Recognition of a short-chain oxidoreductase by a minibinder

A site made of a β-strand and neighbouring helices sets a binder two chemical tasks. The strand presents backbone amides and carbonyls, which need precisely placed hydrogen-bond partners, while the helices present hydrocarbon side chains interspersed with charges. Such was the site on the target considered here, an SDR family NAD(P)-dependent oxidoreductase from Streptomyces mirabilis.

The target sequence, possibly a single domain of the protein: MSRVFTPVLAANGGGAIVNIASSASWFVFPGNGAYGVSKSALWSMGNALRQELAGQGTRVTSVHLGAADTDMMKGYDVPKMDPADVARITLDGVESDAFEVVVDEFTAMVKASLAEDPREFDKRFQRFLNA

The starting design, a 72-residue minibinder: QSLIELIPKFLFLRILKPKGQDYDLSDVSFNYDGKEFILEHDDGIKVTFDADEDGDVITLTDENGKQYIIIQ

Structure prediction before any mutation:
């Protein structure tokens, strides 16, 4: 029986949706297009559901992880997070009703690039790869 | 460990946190039989989540009926 846990969760009146998304929602390496489509769709669906389910008290948190698990990212000097740290950060986000959790610096850089001209981001990214 | 296994463990730790002790995963027993996650701390506190897995969607339901829907 979860007496201590119950008051916190029951206070929401609904459920919690957690989308395990990716930096691939926002930036896709060549060859990773299908994965990128799926993660972009998950991000967009989460945004839509958040608005539509708010009335029932259901909260939606999108968690965006770096693309460290793809073959294309292996060999790049990108920070690697322990899955336990990912889970902890995820639940912190859910409890704080965060709309979006960006887990690592690479993913944050990729998200920020959406506000840029894609041609200019491409130039900056090529320098990152060549550094 | 996958997020499907880790999220119930961390939810359980958050249940324990108000008891004024530093809890961690090493003190938590975890059992999953394909339908339920059963978690128990060394001090005897126990929680059960019903688990339903359908493709990329995992639904965890606590004892009060609150659902956590994890989409991967």
């Amino acid at each position: 029986m979860s007496r201590v846990f119950t008051p916190v969760l029951a206070a929401n009146g609904g459920g919690a949706i957690v989308n395990i998304a990716s930096s691939a929602s926002w930036f896709v390496f060549p060859g990773n297009g299908a994965y990128g489509v799926s993660k972009s769709a998950l991000w967009s669906m989460g945004n839509a559901l958040r608005q539509e389910l708010a009335g029932q008290g259901t909260r939606v948190t999108s968690v965006h992880l770096g693309a460290a698990d793809t073959d294309m990212m292996k060999g790049y000097d990108v920070p690697k997070m322990d899955p336990a740290d990912v889970a902890r950060i995820t639940l912190d986000g859910v409890e704080s009703d965060a709309f979006e959790v960006v887990v690592d610096e690479f993913t944050a850089m990729v998200k920020a690039s959406l506000a840029e001209d894609p041609r200019e981001f491409d130039k900056r990214f090529q320098r990152f790869l060549n550094a | 460990q996958s997020l499907i296994e880790l999220i119930p463990k961390f939810l359980f730790l958050r249940i324990l946190k108000p008891k004024g002790q530093d809890y961690d995963l090493s003190d938590v027993s975890f059992n999953y039989d394909g339908k339920e996650f059963i978690l128990e701390h060394d001090d005897g506190i126990k929680v059960t989540f019903d688990a339903d897995e359908d493709g990329d969607v995992i639904t965890l339901t606590d004892e009060n009926g609150k659902q956590y829907i994890i989409i991967q």

Every structure and binding effect described here was predicted by computation, not measured.

In the starting complex, Q67, I69 and I71 of the binder's fifth strand paired through their backbones with target A16, V18 and I20. The binder's first helix laid L3, L6, I7, F10 and L11 against a surface formed mainly by the target helix that includes P83, A87 and L91, and binder R14 reached target D92 and E95. Each mutant was made from the running best, initially this design, and compared with it. All mutations were in the binder.

Mutant 1. Predicted affinity following R to N at position 14 turned out about the same, and the starting design stood. The helix arginine had formed salt bridges with target D92 and E95, hydrogen-bonded to the backbone of target R88, and lain against target L91 and E95. Asparagine, short and neutral, offered only a hydrogen bond to E95. The salt bridges were apparently dispensable, perhaps because ion pairs near the surface gain little over separate, hydrated charges.

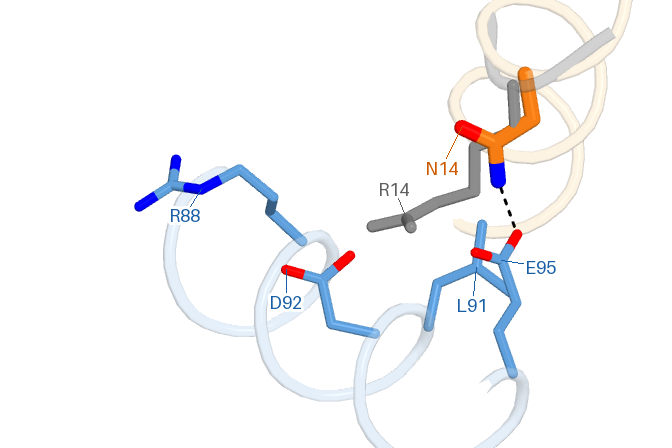
R to N at position 14 beside target R88, L91, D92 and E95, with the old side chain gray, the new one orange and target residues blue. Here and below, any dashes link polar atoms that lie close in one sampled model; some don't hold up in repeat predictions, and the text doesn't count them.

Mutant 2. In binding terms, the mutant with L to A at position 3 was predicted to be essentially unchanged, and it was not kept. Near the start of the helix, leucine had touched target I20, V86 and A87, whereas alanine made no lasting contact. Although leucine matched this nonpolar patch chemically, its packing seemed to contribute little.

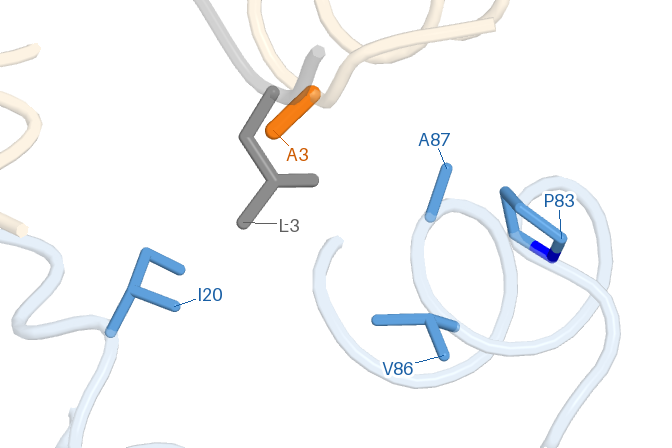
L to A at position 3, with target I20, P83, V86 and A87.

Mutant 3. Given I to Y at both positions 70 and 71, the expected binding was greatly diminished, and the pair was dropped. In the fifth strand, binder I70 had rested on target I20, while binder I71 touched target L42 and paired with the backbone of target V18 and I20. The mutant could not be placed reliably on the target. The larger phenolic side chains may have crowded the paired strands, but neither mutation could be blamed individually.

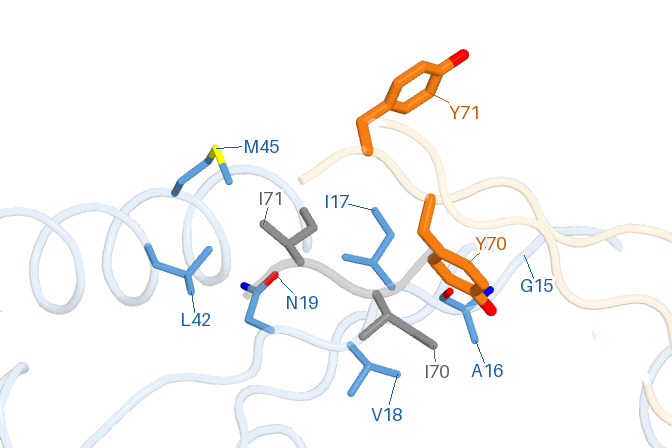
I to Y at positions 70 and 71, laid onto the earlier design's pose, with target G15 through N19, L42 and M45.

Mutant 4. With F to Q at position 49 and N to K at position 64, modelled binding appeared sharply reduced, so neither was retained. Binder F49, in the third strand, and N64, in a loop, had made no persistent target contact, yet the mutant had no dependable bound arrangement. Exchanging an aromatic ring for an amide might have disturbed the binder's own fold, although the added charge could also have mattered.

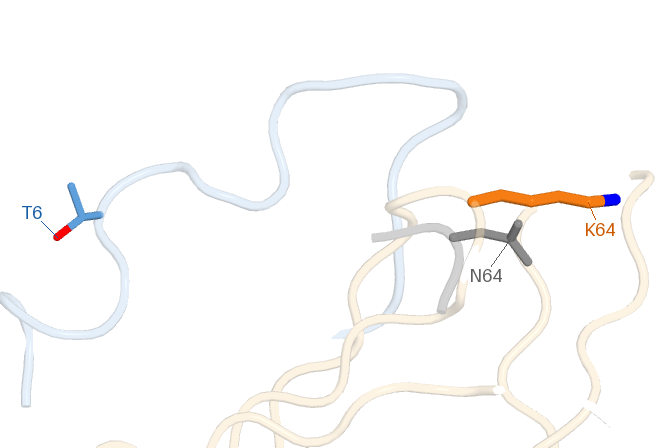
N to K at position 64, with target T6.

Mutant 5. For P to L at position 18, the prediction was better binding, and this mutant became the running best. Neither residue engaged the target steadily, but binder I7, earlier in the same helix, gained contact with target A87. Proline lacks the amide hydrogen used in helical hydrogen bonding, so leucine plausibly helped indirectly by making the helix more regular.

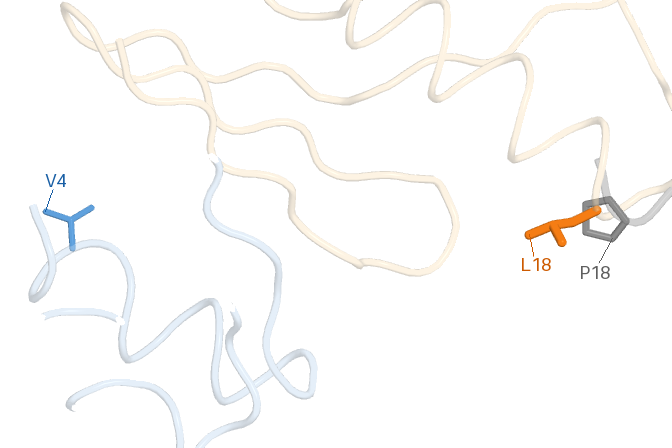
P to L at position 18, with target V4.

Mutant 6. Computed affinity after I to T at position 58 turned out far lower, and isoleucine stayed. This fourth-strand residue had no regular contact with the target, but with threonine the complex could no longer be modelled with confidence. A smaller, hydroxyl-bearing side chain may have weakened packing within the binder.

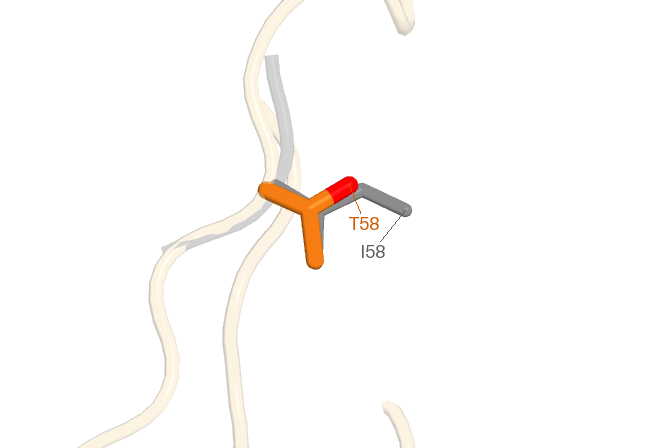
I to T at position 58, with no target residue near enough to draw.

Mutant 7. As to binding, the mutant with L to I at position 3 and V to M at position 57 was predicted to be about level with the running best, which stood. The new isoleucine still touched target V86 but traded target A87 for P83. In the fourth strand, methionine gave up valine's contact with target F5. Binder I7 also left target A87, and binder Q67 left target L9. These nonpolar contacts were apparently minor, unless the mutations offset each other.

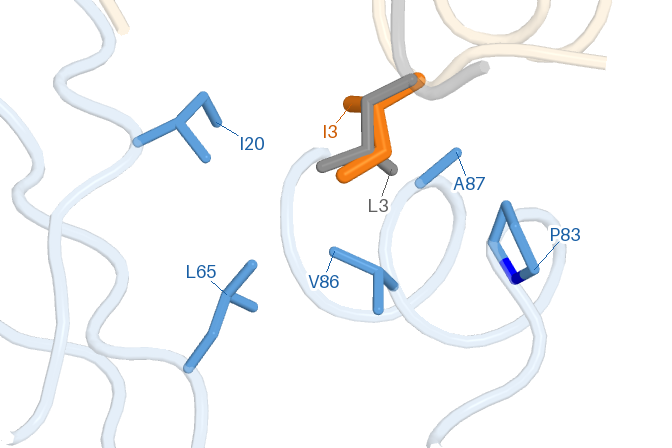
L to I at position 3, with target I20, L65, P83, V86 and A87.

Mutant 8. Given D to K at position 54, binding was expected to be largely unaltered, and the mutation was not adopted. Neither side chain held a target contact from this third-strand position. Reversing the charge probably mattered little because it lay away from the interface.

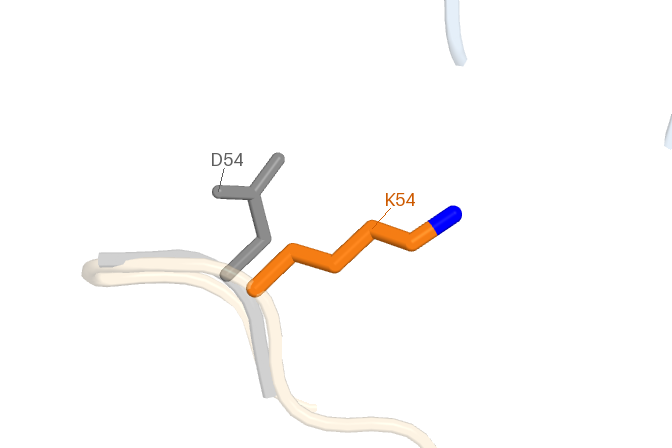
D to K at position 54, with no target residue close enough to show.

Mutant 9. In the presence of S to A at position 29, predicted binding appeared severely diminished, and serine was retained. This first-strand residue had no stable target contact, and the mutant's placement was uncertain, so contacts did not explain the loss. The hydroxyl conceivably supported the binder's fold.

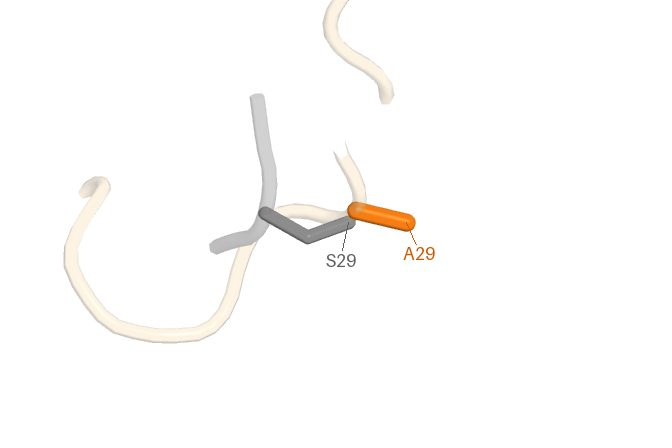
S to A at position 29, with no target residue within drawing range.

Mutant 10. For F to E at position 10, the computed verdict was no real difference, and the running best stood. From the helix, phenylalanine had covered target A84, A87 and R88; glutamate lay against target R88 and L91. Binder Q67 meanwhile left target L9 to touch and hydrogen-bond with target N12. A carboxylate near arginine may have compensated for the lost aromatic packing, although no salt bridge was seen.

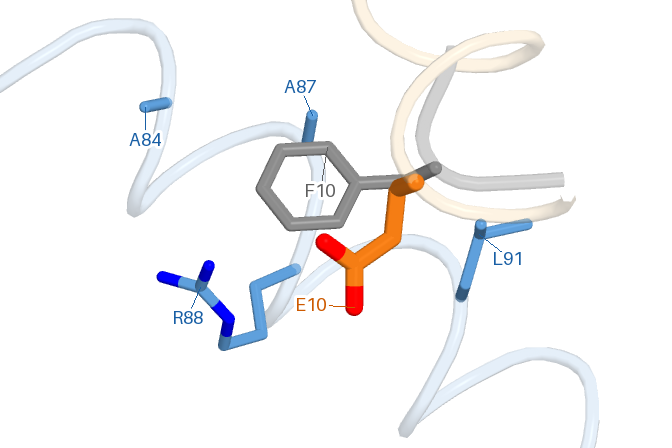
F to E at position 10, with target A84, A87, R88 and L91.

Mutant 11. Predicted affinity following Q to I at position 72 came out lower, and the mutation was discarded. The terminal glutamine had touched target I20 and hydrogen-bonded through its backbone to target K39. Isoleucine preserved the packing but not the hydrogen bond, possibly because its branched side chain repositioned the end of the chain.

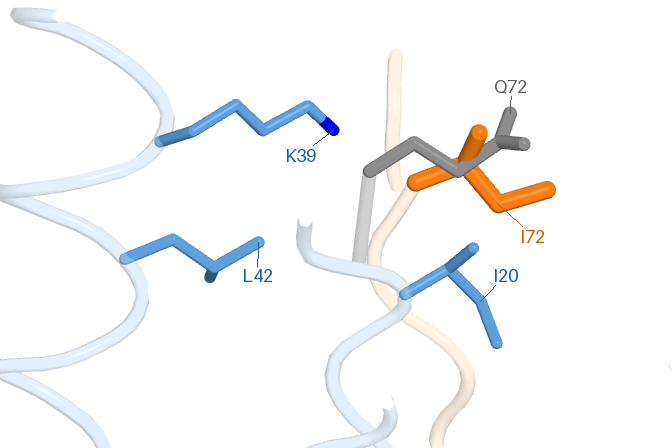
Q to I at position 72, with target I20, K39 and L42.

Mutant 12. In modelled binding, the mutant with R to E at position 14 was greatly impaired, so arginine remained. Glutamate lay against target A87, R88 and L91, without arginine's salt bridges or its hydrogen bond to the target backbone. The helix also resettled: binder L3 and I7 left target A87, the former gaining target P83 and the latter target I20 and V86, and binder F10 left target R88. Since neutral asparagine had been tolerated earlier, repulsion from target D92 and E95 was a likelier cause than the missing salt bridges alone.

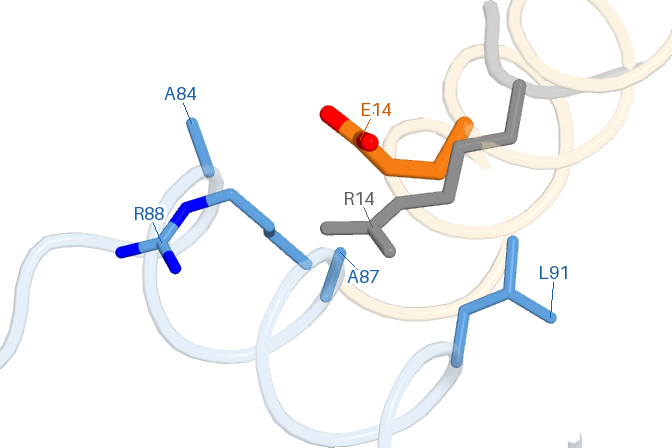
R to E at position 14, with the old binder laid onto the new pose beside target A84, A87, R88 and L91.

Mutant 13. Given I to Y at position 15 and E to Q at position 36, the expected binding was improved, and both entered the running best. Neither the helix position, 15, nor the second-strand position, 36, had a steady target contact before or after, and binder I7 lost its contact with target A87. The interface thus offered no explanation, and the gain could not be assigned to either mutation.

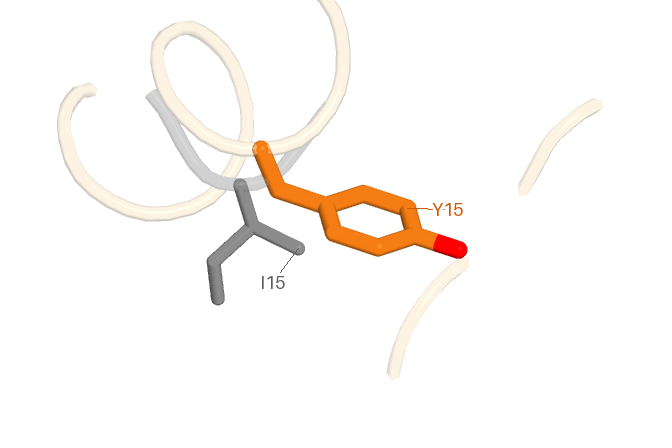
I to Y at position 15, with no target residue near enough to draw.

Mutant 14. With F to E at position 10, now in this new background, predicted binding appeared enhanced, and the mutant became the running best. Phenylalanine had touched target A84, A87, R88 and L91, of which glutamate kept R88 and L91. This time other binder residues took up the vacated surface, I7 meeting target A87 and L25 meeting target A84. That replacement packing may explain why a previously neutral mutation now helped.

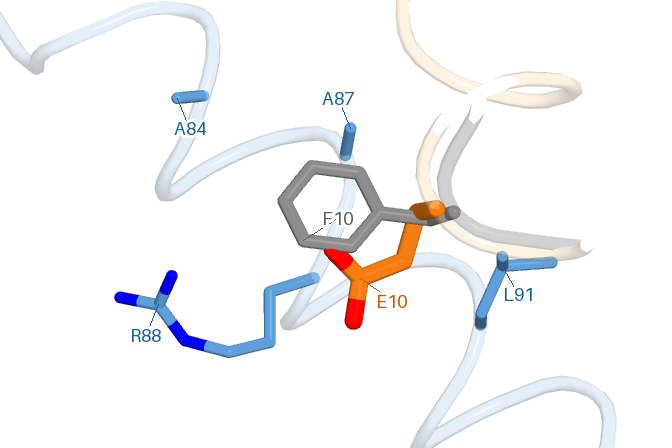
F to E at position 10, beside target A84, A87, R88 and L91.

Mutant 15. For L to K at position 3 together with I to P at position 71, the prediction was far worse binding, and both were rejected. Lysine merely grazed target I20, where leucine had met target I20, V86 and A87. Proline touched target I17, N19 and L42 but lost the backbone hydrogen bonds to target V18 and I20. Binder I7, L25 and Q72 also lost packing. Proline cannot donate a backbone hydrogen bond, making broken strand pairing a plausible cause, though its effect was not separated from that of a charge beside a nonpolar patch.

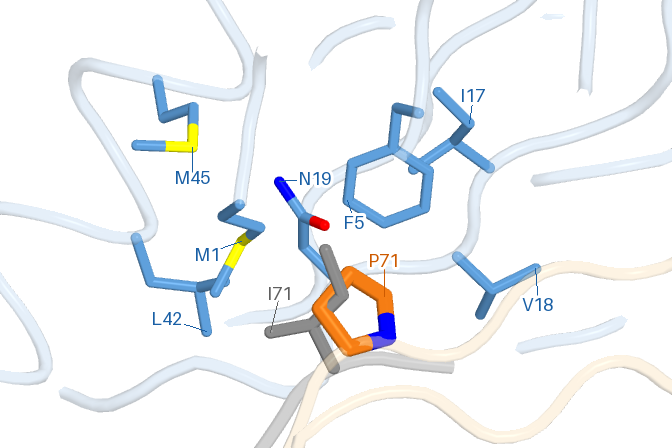
I to P at position 71, with target M1, F5, I17, V18, N19, L42 and M45.

Mutant 16. Computed affinity following I to V at position 45 turned out lower, and isoleucine was kept. Neither residue made sustained contact with the target from the third strand. Removing a single methylene group may have loosened the binder's internal packing.

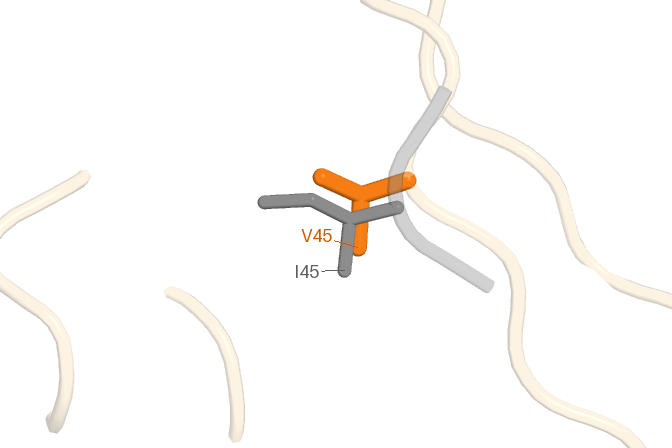
I to V at position 45, with no target residue close enough to show.

Mutant 17. In binding terms, the mutant with L to A at position 11 was predicted to be impaired, and it was set aside. The helix leucine had rested against target L91; alanine touched target F5 instead, and binder L25 lost target A84. A methyl group was presumably too short to replace the hydrophobic contact between the leucines.

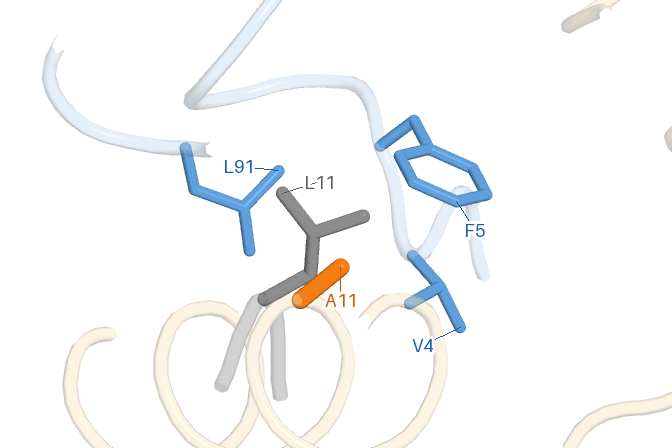
L to A at position 11, with target V4, F5 and L91.

Mutant 18. Given L to P at position 25, the expected binding was diminished, so leucine stayed. This loop residue had touched target A84, while proline found no lasting partner. A new hydrogen bond from the backbone of binder G65 to target N12 evidently did not compensate. Both the lost packing and proline's constraint on the loop could have contributed.

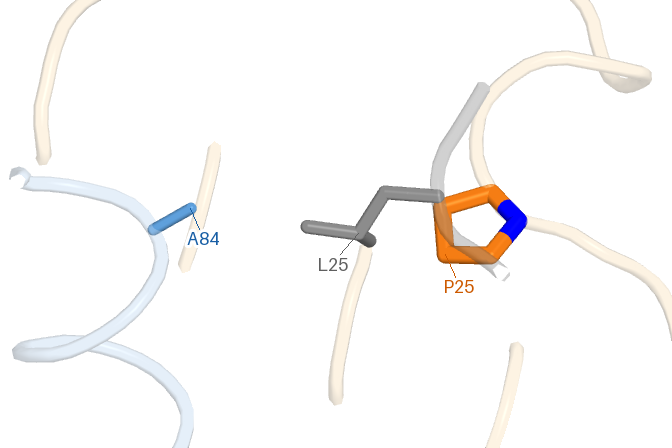
L to P at position 25, with target A84.

Mutant 19. In the presence of L to Y at position 6 and H to S at position 41, modelled binding appeared little affected, and neither was carried forward. On the helix, tyrosine kept leucine's contact with target P83 and added target A84, while position 41, in the second strand, remained without a steady contact. Binder E10 gained packing with target A87, and binder Q67 a hydrogen bond to target N12. Either the added contacts were worth little, or serine offset them.

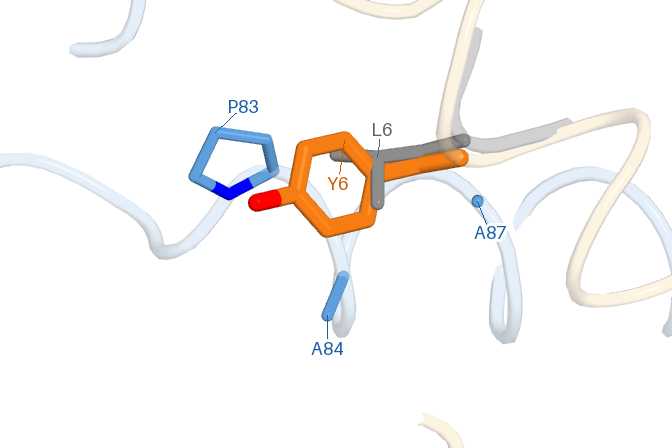
L to Y at position 6, with target P83, A84 and A87.

The best design overall was mutant 14, which carried F to E at position 10, I to Y at position 15, P to L at position 18 and E to Q at position 36. It was predicted to bind far better than the starting design, and its interface was modelled with confidence.

Its sequence: QSLIELIPKELFLRYLKLKGQDYDLSDVSFNYDGKQFILEHDDGIKVTFDADEDGDVITLTDENGKQYIIIQ

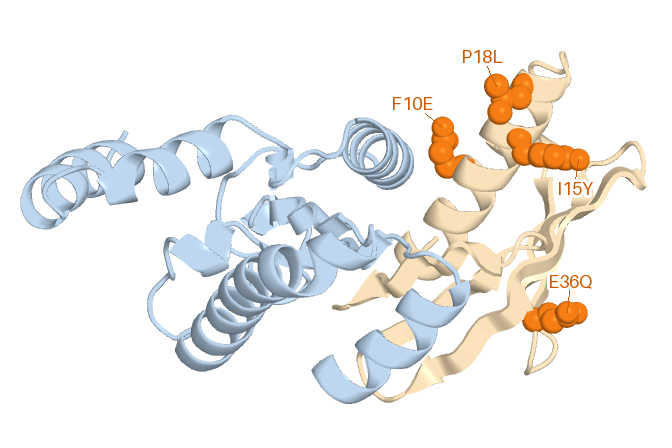
The whole final complex, with the target pale blue, the binder pale orange and side chains that differ from the start as orange spheres.

The predictions favored a binder that met this target with both a strand and a helix. Binder Q67, I69 and I71 supplied backbone pairing to target A16, V18 and I20, isoleucines at positions 69 to 71 covered target I17, I20 and L42, and glutamine was preferred to isoleucine at position 72. Against the target helix, the favored binder offered aliphatic I7, L11 and L25, with glutamate at position 10 near target R88 once neighbours covered target A84 and A87. Binder position 14 accepted a positive or neutral polar side chain, and positions 3 and 6 tolerated the uncharged replacements tried. Away from the interface, the predictions favored binder L18 and the pairing of Y15 with Q36, along with retention of S29, I45 and I58. They disfavored negative charge facing target D92 and E95, alanine at binder position 11, proline at position 25, the joint replacement of binder F49 and N64, and the combinations that put tyrosines or proline into the pairing strand.